# Editing a helical minibinder against RsfS

The surface covered by the binder lies on the ribosomal silencing factor RsfS from Candidatus Lambdaproteobacteria. It spans several β-strands, nearby loops and a helical stretch, and mixes aromatic, aliphatic and acidic side chains. All structures and binding outcomes here are predictions from modeled interfaces, not measurements.

Target sequence: MSNTKARLTPRELTQMTLEILEGVKSLDLVEIDLKGESALADFILLASGTSTAHARGIHDRVYYGLKQHGILPLGVEGESEGEWILMDYDSMILHIFTEEAREAYRFEELHQRAQQRRIE

Starting binder, 73 residues: MSPSEEFASRILLAYLRIAYDRFRARMKEIGASPELIAEFDDLYAEYVRTWGGATIPELMAMIKEFLDRFGGV

The binder makes most of its starting contacts through helix 1. Each variant is made from the running best, initially the starting binder, and compared with it. All edits are to the binder.

## The N-terminal end of helix 1

F7Y adds a hydroxyl to binder Phe7, which rests against target Trp84, Ala101 and Tyr105. Predicted binding is essentially unchanged, and the edit is not kept. The tyrosine retains only Tyr105, suggesting that the other contacts of this ring matter little.

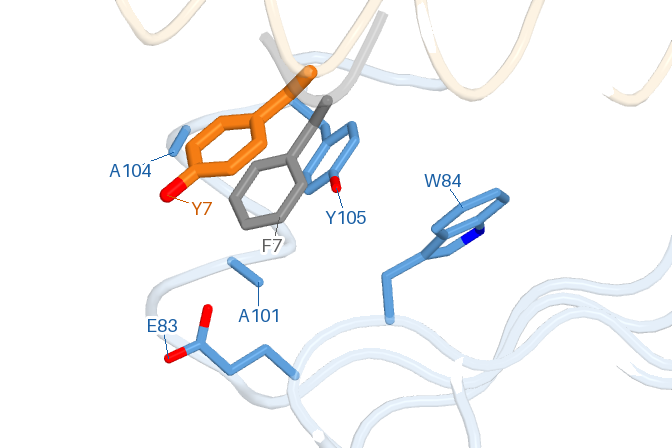
F7Y near target Trp84, Ala101 and Tyr105, with the old side chain in gray, the new one in orange and target residues in blue. Here and below, any dashes link polar atoms that lie close in one sampled model; the text counts only contacts that most of the models share.

S4H enlarges binder Ser4, which lies against target Ala104. The edit is predicted to be tolerated, without a gain, and is set aside. Histidine only grazes target Ala104, Tyr105 and Arg106, so its ring probably buries little surface.

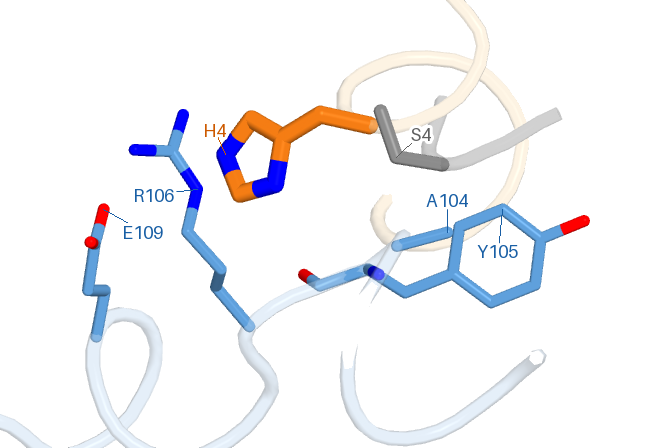
S4H beside target Ala104, Tyr105 and Arg106.

## Helix 1 against the target's sheet

Y15H alters binder Tyr15, which packs against target Leu40, Ile93, His95 and His111 and hydrogen-bonds to both histidines. The variant ranks lower and is dropped. The new histidine keeps Leu40 and the bond to His95 and gains target Phe107, but loses Ile93 and His111. A smaller, more polar ring may suit this largely hydrophobic pocket less well.

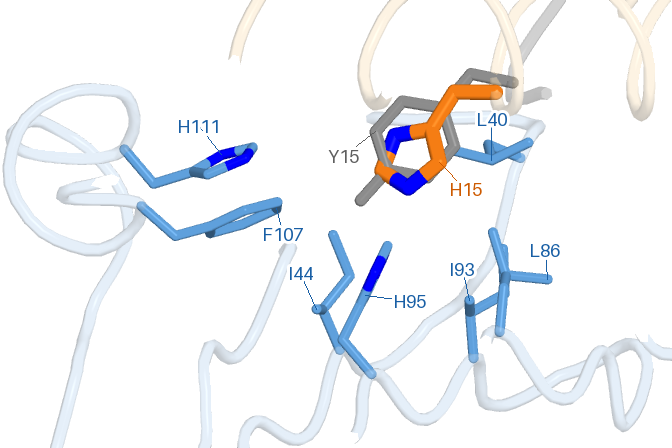
Y15H among target Leu40, Ile93, His95, Phe107 and His111.

Y15L removes the ring from the same pocket, while L67Q changes binder Leu67 in helix 3, which brushes target Ser38. The pair is predicted to destabilize the complex. Leucine contacts target Leu86, Ile93, His95 and Phe107 but no longer Leu40 or His111, and glutamine makes only glancing contacts. Hydrophobicity without a ring may be insufficient at position 15, although the edits are not separated.

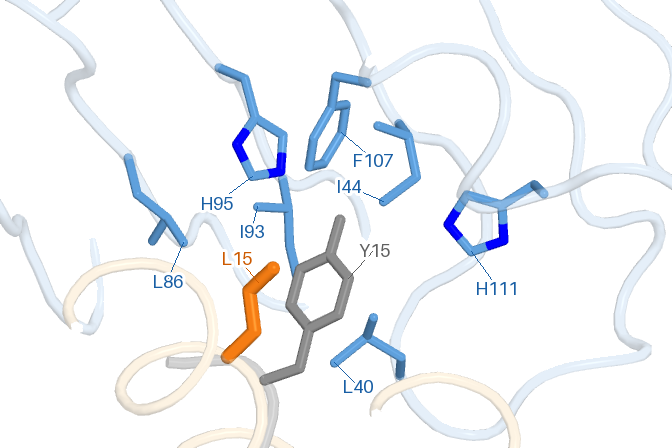
Y15L with target Leu40, Leu86, Ile93, His95 and Phe107.

R10A shortens binder Arg10, which forms a salt bridge with target Glu81 and lies on Trp84; it comes with L67N at the position near target Ser38. Predicted binding is reduced. Alanine loses the bridge and scarcely reaches Trp84, asparagine has no stable partner, and binder Met60 leaves target Leu110. Either edit could be responsible, and neither is kept.

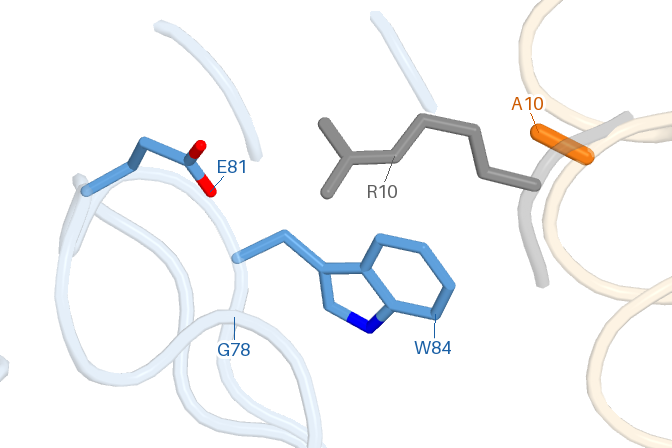
R10A near target Gly78, Glu81 and Trp84.

S4F and I11W enlarge binder Ser4, beside target Ala104, and binder Ile11, which contacts target Trp84, Phe97, Tyr105 and Phe107. The variant ranks about level with the starting binder, which remains the running best. The pose shifts: phenylalanine meets target Glu83, Ala101 and Tyr105, while tryptophan lies along Glu77, Gly78, Glu81 and Trp84 and hydrogen-bonds to the Trp84 backbone. The added bulk seems to trade one set of contacts for another.

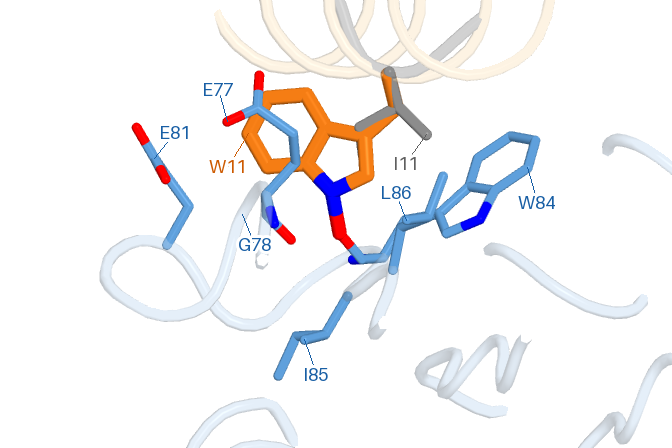
I11W near target Glu77, Gly78, Glu81 and Trp84, with the old binder superposed on the new pose.

## Helix 2 and the face of helix 1

F40L changes binder Phe40, a helix 2 residue with no persistent target contact. The variant ranks higher and becomes the running best. The leucine also stays clear of the target, so contacts do not explain the gain; altered packing within the binder is one possibility.

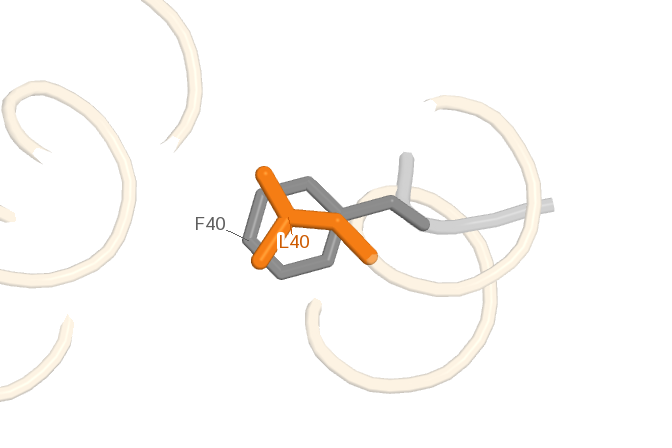
F40L, with no target residue close enough to be drawn.

R10P replaces binder Arg10, which in this model lies on target Trp84 without a salt bridge. The edit is predicted to be severely damaging. Proline still touches Trp84 and adds target Tyr105, but binder Tyr15, Ile18 and Arg22 lose contacts farther along. Proline cannot donate a backbone hydrogen bond and probably disturbs the helix that presents these residues.

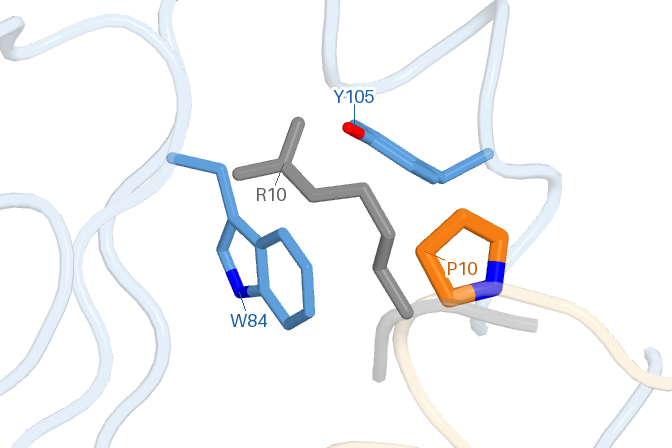
R10P beside target Trp84 and Tyr105.

Y15Q changes the pocket tyrosine, and R22I replaces binder Arg22, which forms salt bridges with target Asp88 and Asp90 and hydrogen-bonds to the backbone of Ala39 and Leu40. The variant ranks lower and is discarded. In a shifted pose, glutamine bonds to target His95 and touches Phe107, while isoleucine merely packs against Ala39 and Leu40. Losing the ring, the charge pairing or both could account for the decline.

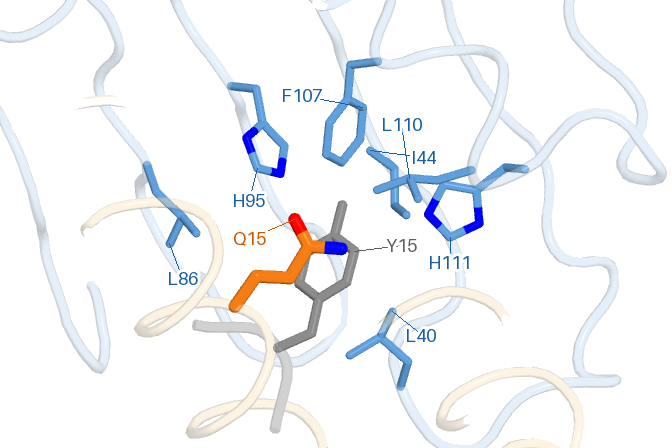
Y15Q among target Leu40, His95, Phe107 and His111.

M1R changes the binder's first residue, which has no lasting target contact, and Y15F removes the hydroxyl from binder Tyr15, the hydrogen-bond partner of target His95 and His111. Together they are predicted to stabilize the complex greatly, and both enter the running best. Arg1 finds no partner. The pose shifts, with Phe15 against target Leu40, Leu86, His95 and Phe107, binder Ala8 against target Trp84 and Tyr105, and binder Ile11 away from target Phe97 and Phe107. The tyrosine's hydrogen bonds thus appear dispensable. A large nonpolar ring may seat better here, though a contribution from M1R cannot be excluded.

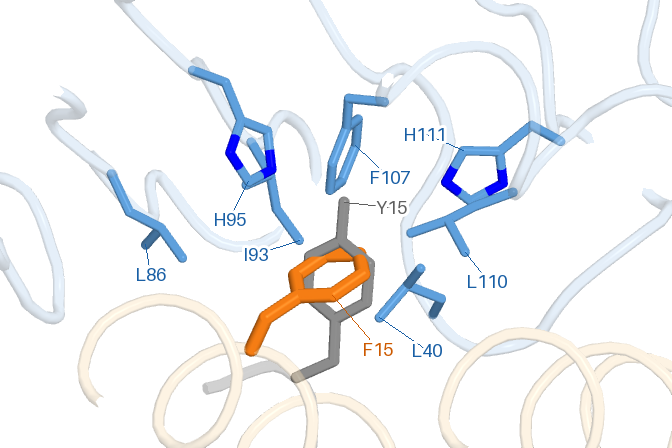
Y15F among target Leu40, Leu86, His95 and Phe107.

F15E puts a carboxylate in place of that ring, and R22M removes the charge of binder Arg22, still paired with target Asp88 and Asp90. Predicted binding is sharply reduced. The binder adopts a different pose, with glutamate touching target Phe107 and bonding to His111, and methionine making no consistent contact. Both changes plausibly contribute, since one brings charge to a hydrophobic site and the other takes it from an acidic one.

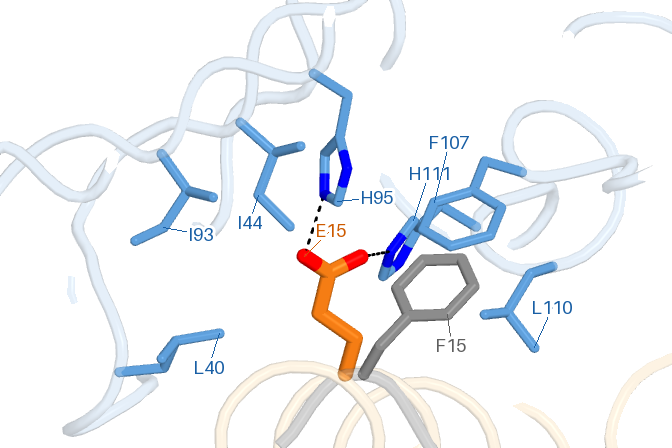
F15E near target Leu40, His95, Phe107 and His111, with the old binder superposed on the new pose.

## Helix 3 and the flanks of the interface

I63Y enlarges binder Ile63, a helix 3 residue lying on target Leu110, and G72K adds a side chain at binder Gly72, a loop residue that skims target Glu37. The variant ranks lower and is not retained. Tyrosine keeps Leu110 and lysine packs against Glu37 without a salt bridge, while binder Met60 loses target Phe107. The larger ring may interfere with neighboring packing, or the loop may need glycine's flexibility.

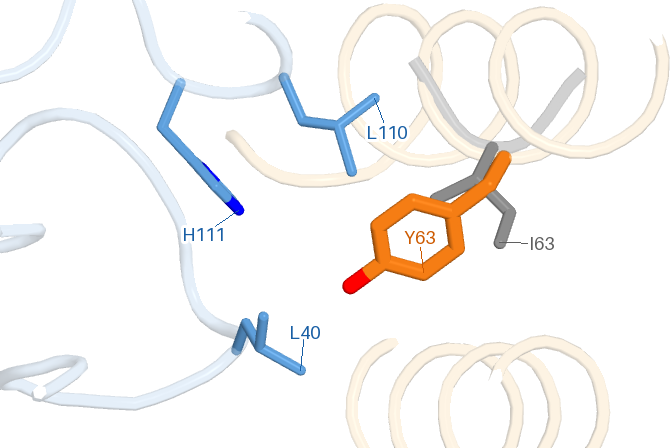
I63Y near target Leu40, Leu110 and His111.

S4N changes binder Ser4, now hydrogen-bonded to target Glu83, and I18F enlarges binder Ile18, which rests on target Leu86 and Asp88. The pair is predicted to destabilize the complex strongly. Asparagine loses the bond, while phenylalanine extends its contacts to target Leu40 and Ile93. Binder Ala8 parts from target Trp84, and binder Ile11 from target Glu77 and Leu86. The ring may lever the helix out of position, but the effect of S4N is not separated.

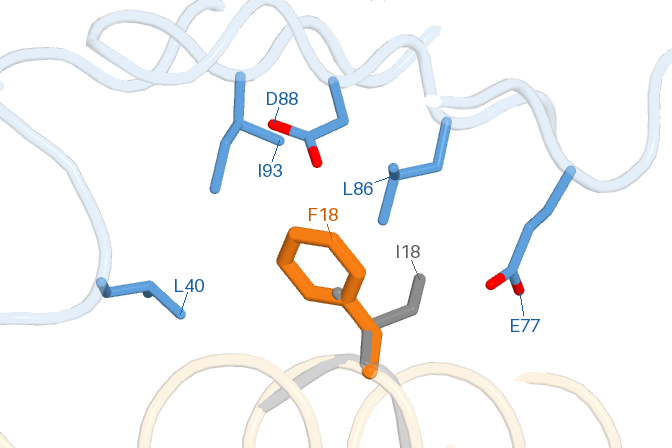
I18F among target Leu40, Leu86, Asp88 and Ile93, with the old binder superposed on the new pose.

I18R places a positive charge at the same site over target Leu86 and Asp88, alongside E65T at a helix 3 position with no regular target contact. The combination is predicted to be damaging. Thr65 stays off the target. Arg18 forms a salt bridge with target Asp88 and bonds to the backbone of Leu40 and Asp90, but binder Arg22 loses its own links to Asp88 and the Leu40 backbone. The arginines may compete for partners, and the Leu86 contact is also gone.

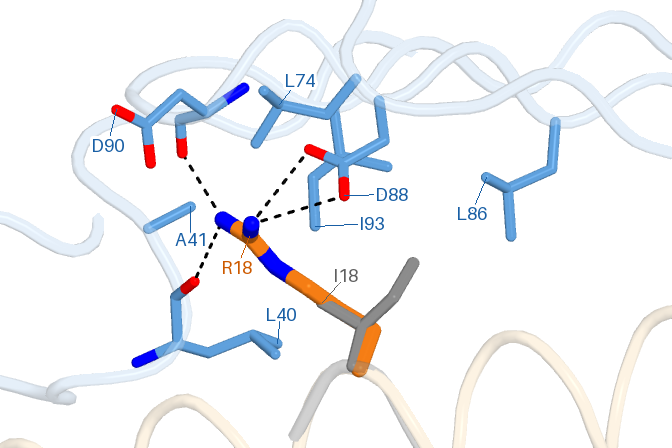
I18R near target Leu40, Leu86, Asp88 and Asp90.

R10H replaces binder Arg10, here salt-bridged to target Glu81, and M60I changes binder Met60, which contacts target Phe107 and Leu110. Predicted binding is about the same, so the running best stands. Histidine hydrogen-bonds to target Glu77, and isoleucine lies against Tyr105 and Leu110. Each may supply an adequate substitute for the contact it gives up.

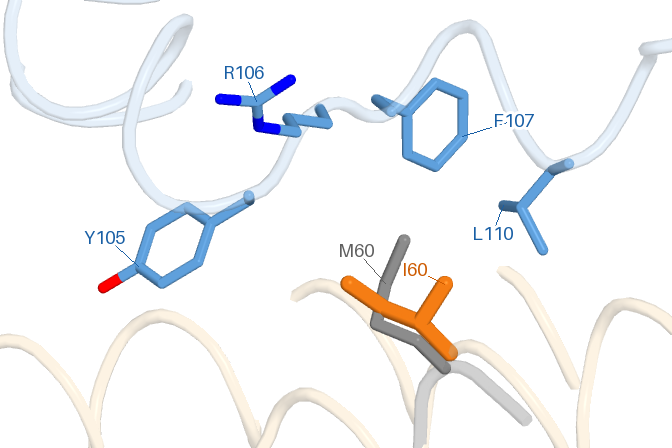
M60I beside target Tyr105, Phe107 and Leu110.

F7A and I63V shrink binder Phe7, now against target Glu81, and binder Ile63, against target Leu110. The pair is predicted to be advantageous and is carried forward. Alanine keeps Glu81, while valine only grazes Leu110. Elsewhere, binder Ile11 gains target Gly78, binder Phe15 gains target Ile93, and binder Lys64 reaches target Leu110. Less bulk at the edges may let the helices settle closer, though neither edit can be credited alone.

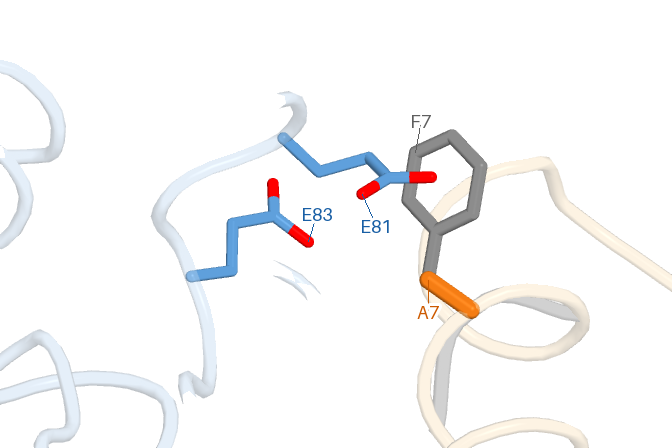
F7A beside target Glu81 and Glu83.

## Around target Trp84

I11L changes the branching of binder Ile11, which contacts target Glu77, Gly78, Trp84 and Leu86. The variant ranks about the same and is not adopted. Leucine exchanges Gly78 for target Ile85 and keeps the rest, suggesting that this site accepts more than one hydrophobic shape.

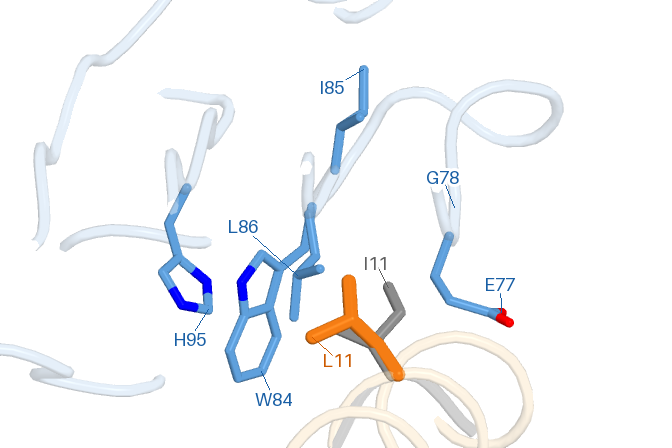
I11L among target Glu77, Gly78, Trp84, Ile85 and Leu86.

L12E introduces a negative charge at binder Leu12, which lies against target Trp84. The variant ranks far lower and is rejected. Glutamate still touches Trp84, but binder Arg10 loses its salt bridge to target Glu77, and binder Gly71 its backbone bond to target Ala39. The likely cost is shielding a carboxylate from water against an aromatic ring, on a surface that is already acidic.

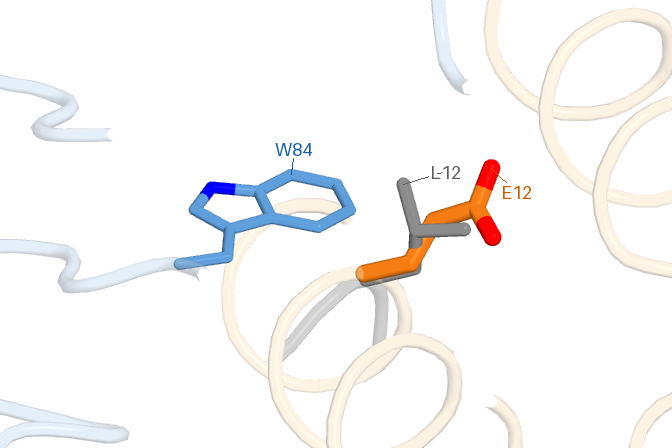
L12E beside target Trp84.

## The whole interface

The best design carries M1R, F7A, Y15F, F40L and I63V. It ranks far higher than the starting binder, and its interface is predicted with confidence.

Final binder: RSPSEEAASRILLAFLRIAYDRFRARMKEIGASPELIAELDDLYAEYVRTWGGATIPELMAMVKEFLDRFGGV

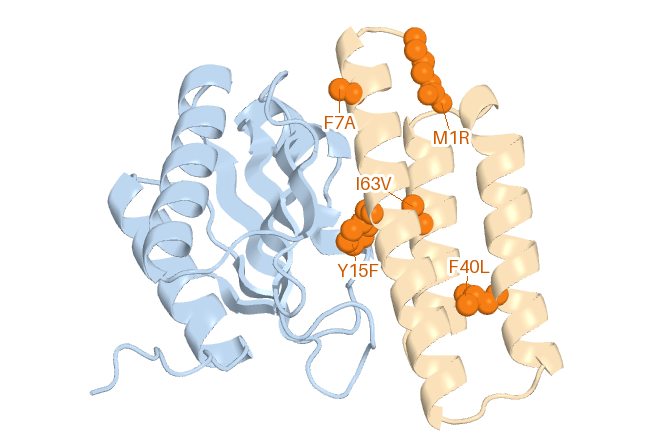
The final complex, with the target in pale blue, the binder in pale orange and side chains that differ from the start as orange spheres.

The predictions favor an unbroken helix laid across the target's sheet. At binder position 15 they favor a large nonpolar ring, which contacts target Leu40, Leu86, Ile93, His95 and Phe107. Around it, they favor hydrophobic side chains at binder positions 11 and 12 against target Trp84, and a compact aliphatic one at position 18 over target Leu86.

The acidic margins are matched by binder Arg22, paired with target Asp88 and Asp90, and by an arginine or histidine at binder position 10, near target Glu77 and Glu81. Arg22 appears important, although it is only ever replaced together with position 15. Helix 3 adds hydrophobic contact from binder position 60 to target Leu110, and the best design has small side chains at positions 7 and 63.

The predictions argue most directly against proline at binder position 10, glutamate at 12 and histidine at 15. Paired edits also caution against other non-aromatic or polar residues at 15, bulk or charge at 18, and loss of the positive charge at 22, even where the replacement makes new contacts.